The target is UPF0102 protein A3B32_00620 from Candidatus Uhrbacteria.

Target sequence: MMTIGQRGERIAARYLMQQGYRVLVRGWHGGGCEIDLIALDGDEVVFVEVKTRRNIAMGFPEQAVGTAKLRHIERGAQAWLLAHDPKTRWRVDVVSILYRDGTPHLTHFRGIGYA

Starting minibinder sequence: MKKFFLSVVEAFKDDPEVLSYFKQVMAGKLTIKDLEKKLRKLKKKYKNDPNISEEVDDHIESLELLIIILQPHRKNQ

Co-folded model of the target and the binder:
């Protein structure tokens, strides 16, 4: 039986595929870092953090990713890129899934963490 | 519109019941609110069931995904 986080990651992957992305890796570990999904949006590599939360009783949805977590993801992204194609275009996305009364609501934050 | 319809059909080809729900919503025979109610009822039926089958779990996930896809949430992207 999957945890709520594992279910959220599966839903996020299927959502991205429905949106036309090509999901390359789920649950990647490298460079001492963990990345939930790695996907292609055309020729751009997208490193995806999936956040799954329950309703308001578990806290308020405020921000997609904190600074420390973003640096962690970027470190993992650099490790993956080094092993594959260091010069390709890339970005970090967040997929947030909030359950309200057991009903999921997805928000896709594209291109977070840099100017 | 045809591209969106086809992408949804492909996404749910392995769950004909959920695909039928999609078609009924597009035909105006079901609403998103109806789907949310179906999901809550299904989750309540299997709440605390330690032996829930993968088939039932996959069905719940497919219905969750359909609800997500049909919600207006990407207007500014």
């Amino acid at each position: 039986m999957m945890t709520i986080g594992q279910r959220g990651e599966r839903i996020a992957a299927r959502y991205l595929m429905q949106q036309g992305y090509r999901v390359l890796v789920r649950g990647w570990h490298g460079g001492g870092c963990e990345i939930d999904l790695i996907a292609l949006d055309g020729d751009e590599v997208v490193f995806v953090e999936v956040k799954t939360r329950r309703n308001i009783a578990m806290g308020f949805p405020e921000q997609a990713v904190g600074t420390a977590k973003l640096r962690h993801i970027e470190r993992g992204a650099q490790a993956w890129l080094l092993a594959h194609d260091p010069k390709t275009r890339w970005r970090v996305d967040v997929v947030s899934i909030l359950y309200r009364d057991g009903t999921p609501h997805l928000t896709h934050f594209r291109g977070i963490g840099y100017a | 519109m045809k591209k969106f319809f086809l992408s949804v059909v492909e996404a749910f080809k392995d769950d004909p019941e959920v695909l039928s729900y999609f078609k009924q919503v597009m035909a105006g025979k079901l609403t998103i609110k109806d789907l949310e109610k179906k999901l809550r009822k299904l989750k309540k039926k299997y709440k605390n069931d330690p032996n829930i089958s993968e088939e039932v779990d996959d069905h719940i996930e497919s219905l969750e995904l359909l609800i997500i896809i049909l919600q207006p949430h990407r207007k500014n992207q």

All structures and mutation effects described here were computed, and none was measured in the laboratory.

K43R, in binder helix 3, was predicted to be neutral. The arginine kept the lysine's hydrogen bond to the backbone of target G102 and added packing against target Y99 and G102. It also lay near the like charge of target R54, which may have canceled any benefit. The starting design remained the incumbent.

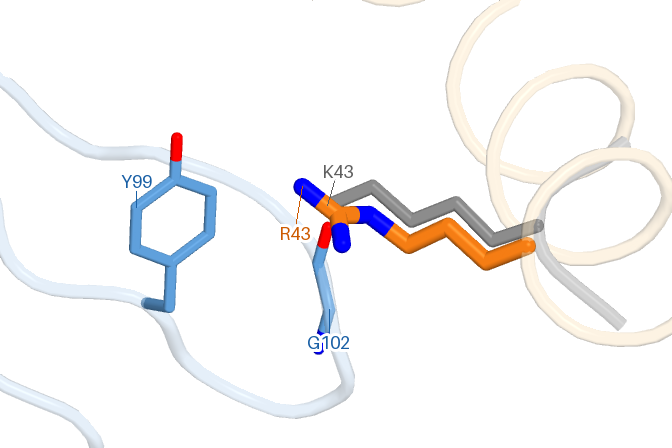
K43R beside target Y99 and G102, with the old side chain gray, the new one orange and target residues blue. Throughout, dashed lines are the polar contacts of just the one model drawn; some don't hold up in repeat predictions, and the text doesn't count them.

With D57E, in binder helix 4, predicted binding was weaker. The aspartate had formed a salt bridge and a backbone hydrogen bond with target R7, whereas the mutant could not be placed reliably. Glutamate keeps the charge, so its extra length was the likely problem.

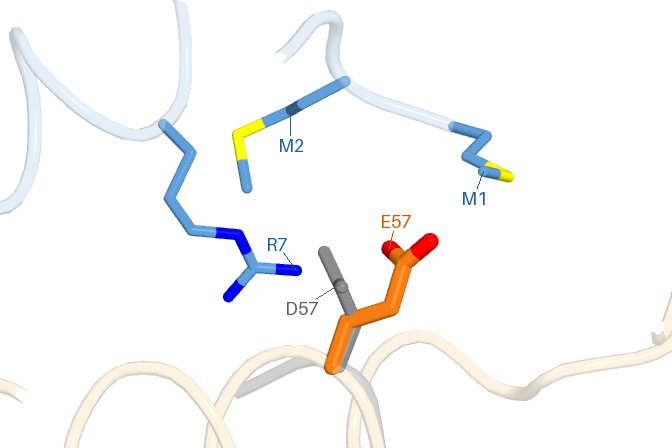
D57E, overlaid on the incumbent's pose, near target M1, M2 and R7.

Q71R, farther along helix 4, produced a large predicted gain. The glutamine had made no lasting contact, but the longer arginine, a versatile hydrogen-bond donor, bonded to the backbone of target P104 and to H105, against which it also packed. Elsewhere, binder A11 and L39 now packed against target Q18 and T103, respectively, and binder R40 bonded to the backbone of target D101. This mutant became the incumbent.

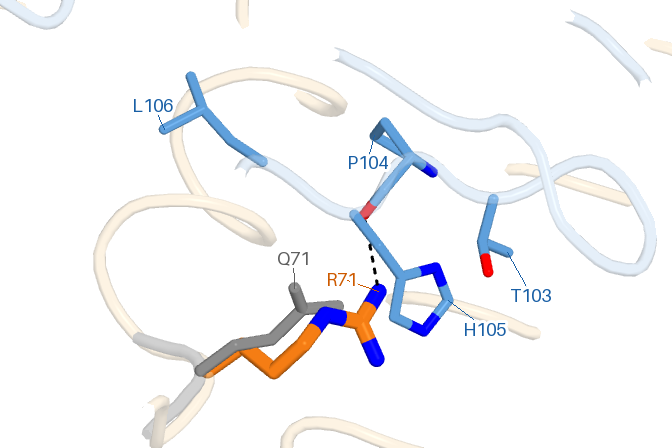
Q71R alongside target T103, P104, H105 and L106.

D57E combined with E64M, both in helix 4, was strongly disfavored by the calculation. Each acidic residue had formed a salt bridge with target R7, and binder E64 had also hydrogen-bonded to target Y99 and packed against I11, Y99 and P104. No dependable binding mode emerged. Since D57E had already been unfavorable alone, the methionine could not be judged from this pair.

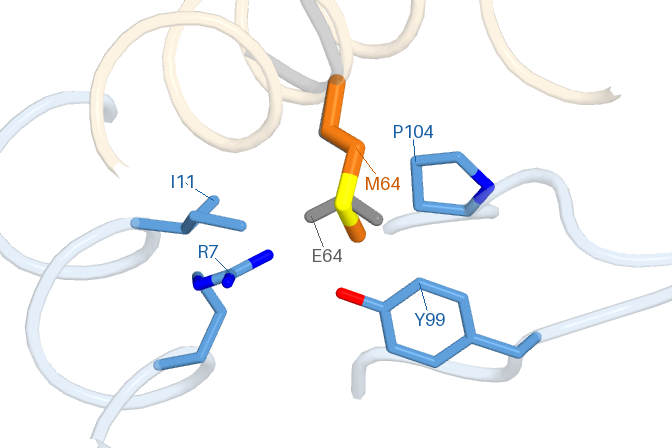
E64M, overlaid on the incumbent's pose, among target R7, I11, Y99 and P104.

A11Y, in binder helix 1, was predicted to be highly damaging. Like the alanine, the tyrosine hydrogen-bonded to target R14 and packed against Q18, but the binder shifted. Binder R40 lost its contacts with target D101 and T103, and binder E61 its packing against target R7. The ring was probably too bulky for the original arrangement.

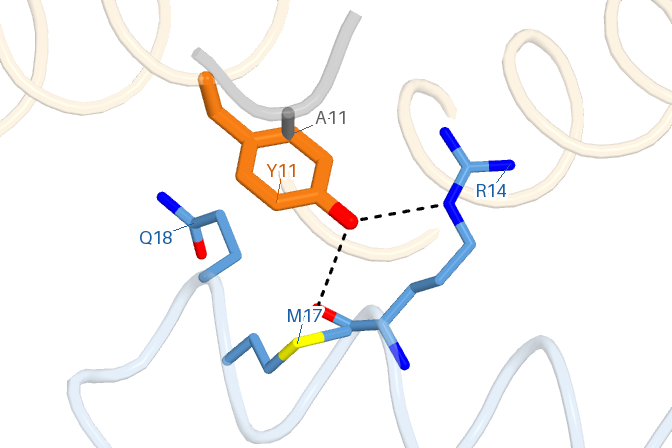
A11Y next to target R14, M17 and Q18.

For V8T in helix 1 together with E64M, predicted binding was much stronger. The valine had only grazed target Q18; the similarly sized threonine hydrogen-bonded to it, and neighboring binder S7 gained packing and a backbone hydrogen bond there too. Methionine gave up the glutamate's polar bonds but packed against target R7, I11, Y99 and P104, a largely nonpolar patch that plausibly suited an uncharged chain. Binder E61 lost its packing against target R7. Neither mutation was tested alone, and both entered the incumbent.

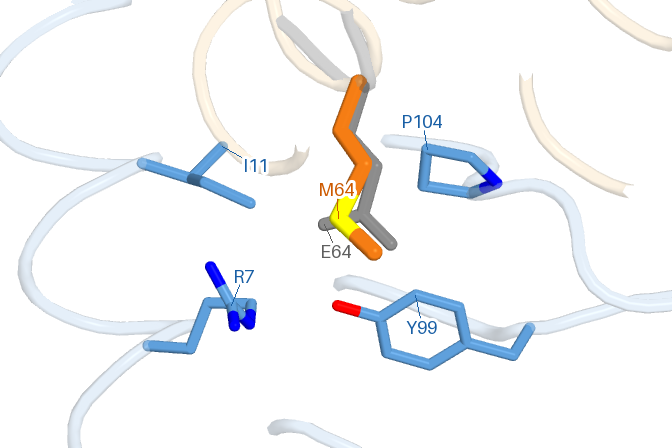
E64M surrounded by target R7, I11, Y99 and P104.

L39E in helix 3, paired with E61K, brought a large predicted loss and no credible complex. The leucine had rested against target T103, while E61 had formed salt bridges with target R7, R10 and R14. A lysine facing those arginines would probably be repelled, although placing a charge at position 39 may also have hurt.

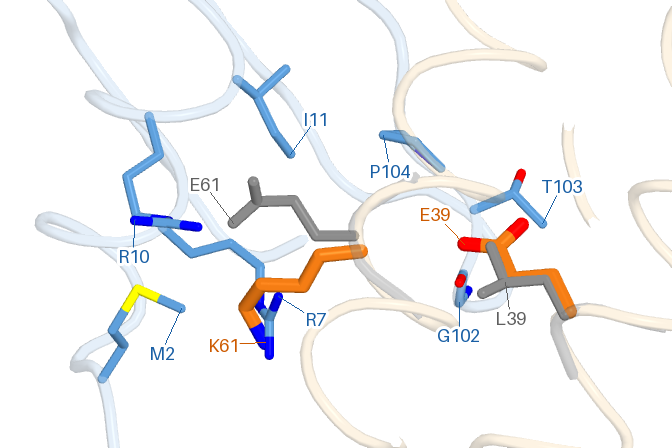
E61K and L39E, overlaid on the incumbent's pose, with target M2, R7, R10, I11, G102, T103 and P104.

F12Q in helix 1 with S62Q in helix 4 was predicted to be severely deleterious. The phenylalanine had only brushed target R14, and the serine had hydrogen-bonded to it. The mutant's position on the target was uncertain. Glutamine may have been too long to replace the serine, or too polar to replace the phenylalanine within the binder's fold.

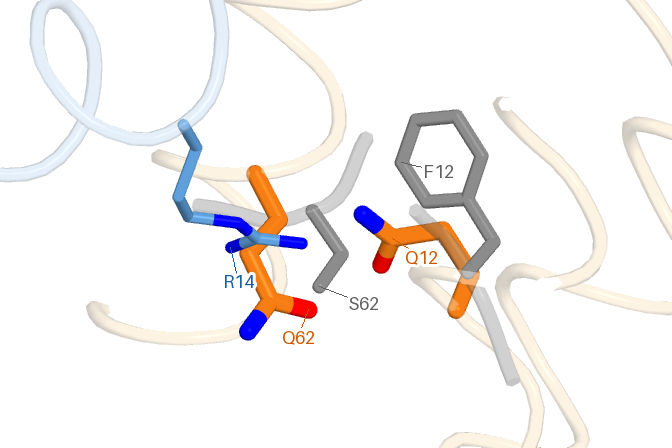
S62Q and F12Q, overlaid on the incumbent's pose, near target R14.

The calculation heavily disfavored E61R with I67R, both in helix 4, and gave no reliable placement. The isoleucine had made only marginal contact with target P104. As with E61K, a positive charge replaced the partner of target R7, R10 and R14, again suggesting repulsion, though neither charge reversal was tested alone.

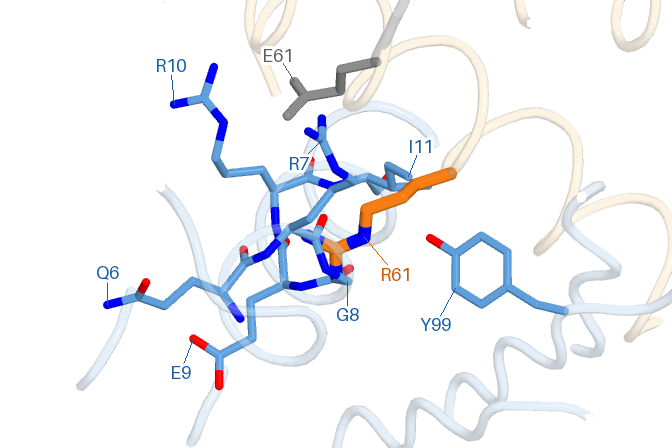
E61R, overlaid on the incumbent's pose, facing target Q6, R7, G8, E9, R10, I11 and Y99.

Predicted binding was far weaker for L65Q with R74Q, also in helix 4, and the modeled complex was unreliable. Binder L65 had packed against target R14 and Y15, whereas R74 had merely skimmed target L106 and T107. Losing the nonpolar leucine seemed the likelier cause, but the pair did not establish it.

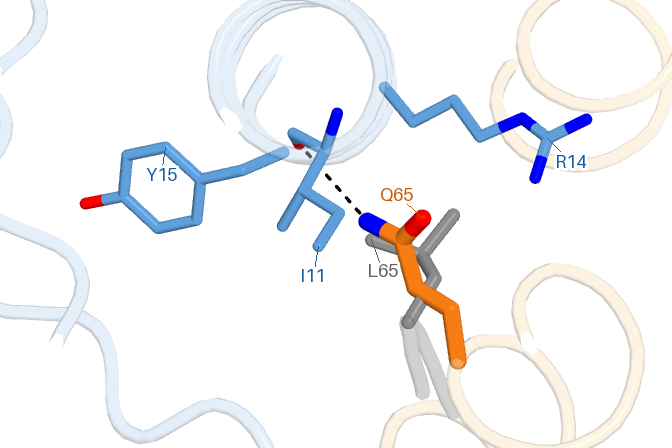
L65Q beside target I11, R14 and Y15.

I67L alone caused a large predicted loss, leaving no well-defined binding mode. The isoleucine's slight contact with target P104 did not explain so great an effect. Its branching may have mattered to the binder's own packing.

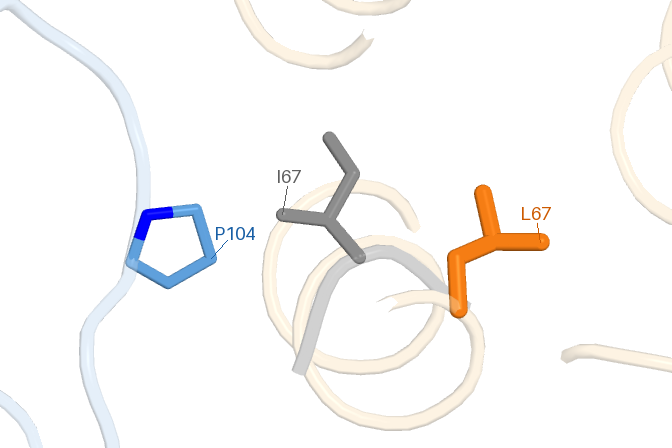
I67L, overlaid on the incumbent's pose, near target P104.

R40M in helix 3 with R71Y was predicted to be very damaging, and the mutant found no convincing position. Binder R40 had bonded to the backbone of target D101 and packed against T103, while binder R71 had engaged target P104 and H105. Neither replacement could reproduce arginine's hydrogen bonding, and the rigid tyrosine may also have fitted poorly.

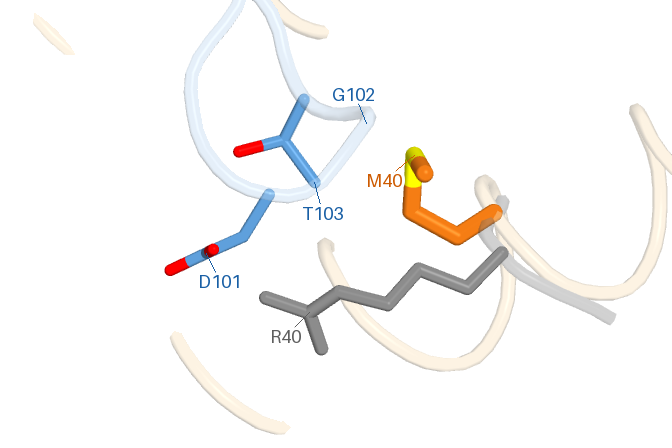
R40M, overlaid on the incumbent's pose, beside target D101, G102 and T103.

D57N with Q77E, at the binder's C-terminus, was predicted to be tolerated, and the incumbent stood. The asparagine lost the salt bridge and only grazed target M1 and R7, but binder E54 and D58 formed salt bridges with that arginine, perhaps compensating. Binder M64 stopped packing against target R7, and position 77 lost its contact with target R110.

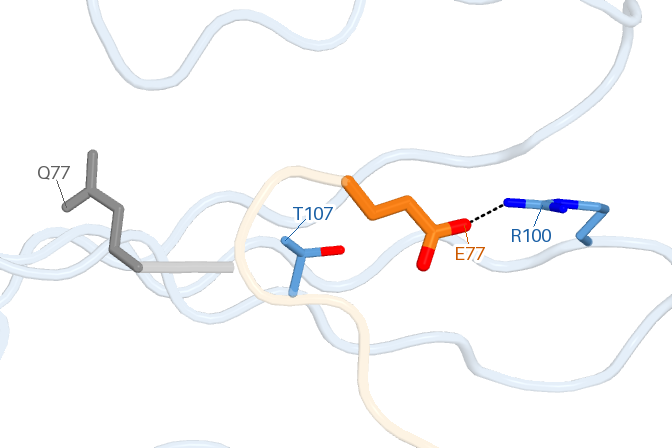
Q77E, with the old binder overlaid on the new pose, near target R100 and T107.

S7N in helix 1 with R71K was strongly disfavored by the calculation. The asparagine kept the serine's packing and bond to the backbone of target Q18, but not its other hydrogen bond to that residue. The lysine, despite retaining the charge, held no steady contact. The binder shifted, making new contacts with target M1, R14 and M17 while helix 3 lost contacts with target D101 and T103. Either mutation could have been responsible.

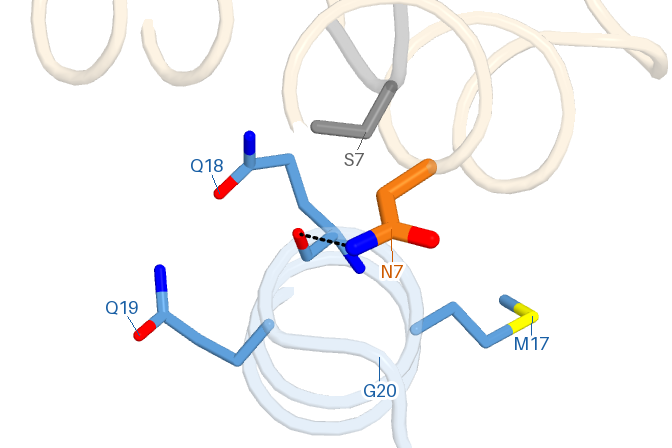
S7N alongside target M17, Q18, Q19 and G20.

N76Q, at the end of helix 4, left predicted binding essentially unchanged and was not kept. The asparagine had scarcely reached target T107 and H108, and the glutamine made no lasting contact, as might be expected at the edge of an interface.

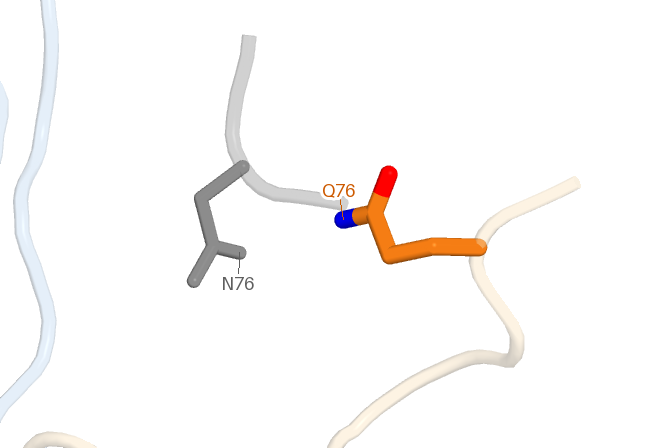
N76Q, with the old binder overlaid on the new pose and no target residue close enough to draw.

F12V with P72N, in helices 1 and 4, was predicted to be beneficial. Valine, like phenylalanine, only brushed target R14. The proline had made no steady contact, but the asparagine hydrogen-bonded to target Y15 and the backbone of L106, and binder I69 gained packing against target Y15. Removing proline may also have regularized the helix. The contacts pointed to P72N, though it was not isolated, and both mutations joined the incumbent.

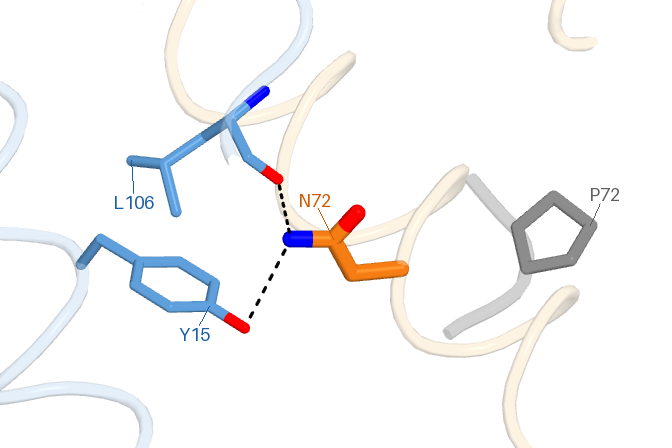
P72N next to target Y15 and L106.

R40L was predicted to be neutral and was not carried forward. The arginine's salt bridge and backbone hydrogen bond with target D101 gave way to leucine packing against target G102 and T103, apparently an even trade. This hinted that R71Y had contributed to the earlier loss alongside R40M, although the background had since changed.

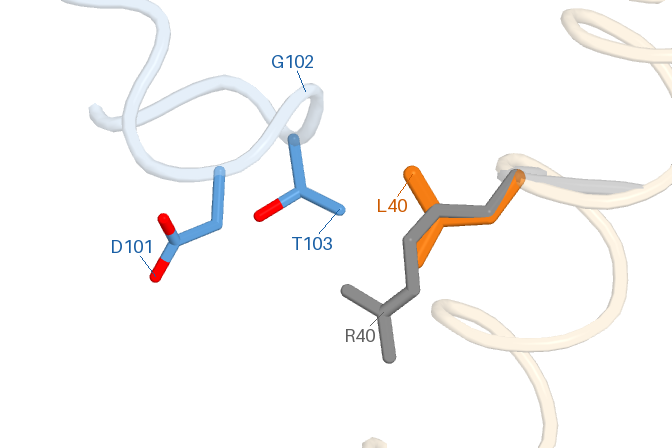
R40L beside target D101, G102 and T103.

T8V with R71Q, a double reversion, was predicted to be tolerated, leaving the incumbent in place. The valine lost the hydrogen bond to target Q18, and the glutamine lost those to target T103, P104 and H105. Binder S7 and R40 also lost their bonds to the target backbone. The contacts did not explain why this cost so little; perhaps binder M64 and N72 now held the interface well enough.

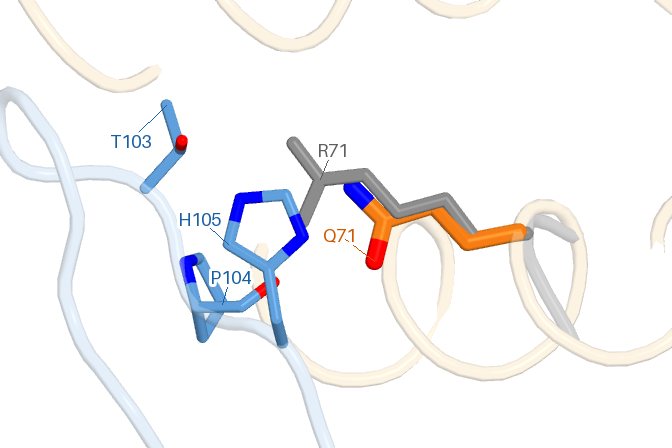
R71Q near target T103, P104 and H105.

The best design overall carried V8T, F12V, E64M, Q71R and P72N. Its interface was modeled with confidence, and its predicted binding was much stronger than that of the starting design.

Final sequence: MKKFFLSTVEAVKDDPEVLSYFKQVMAGKLTIKDLEKKLRKLKKKYKNDPNISEEVDDHIESLMLLIIILRNHRKNQ

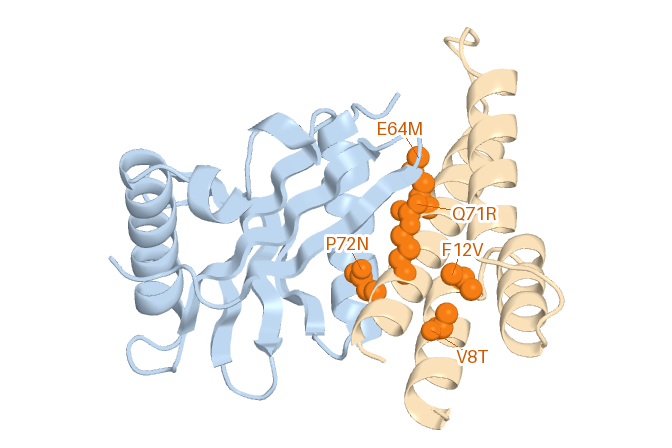
The final complex, with the target pale blue, the binder pale orange and side chains that differ from the start as orange spheres.

Taken together, the predictions favored a binder whose helix 4 carried most of the interface. Acidic residues at binder positions 57, 58 and 61 met target R7, R10 and R14, with S62 adding a hydrogen bond. Nonpolar side chains at binder positions 64, 65, 68 and 69 covered target I11, Y15, Y99, P104 and L106. Beyond them, binder R71 and N72 hydrogen-bonded to the target strand from T103 to L106, although R71 and T8 could be reverted together in the final background. On the flanks, the models favored small residues at binder positions 7, 8 and 11 against target Q18, and accepted arginine or leucine at 40 and lysine or arginine at 43 near target D101 to T103.

Single mutants argued against glutamate at binder position 57, tyrosine at 11 and leucine at 67. With less certainty, because they came in pairs, the predictions also disfavored a positive charge at 61, polar replacements for L39 or L65, glutamine at 12 or 62, asparagine at 7, and lysine or tyrosine at 71.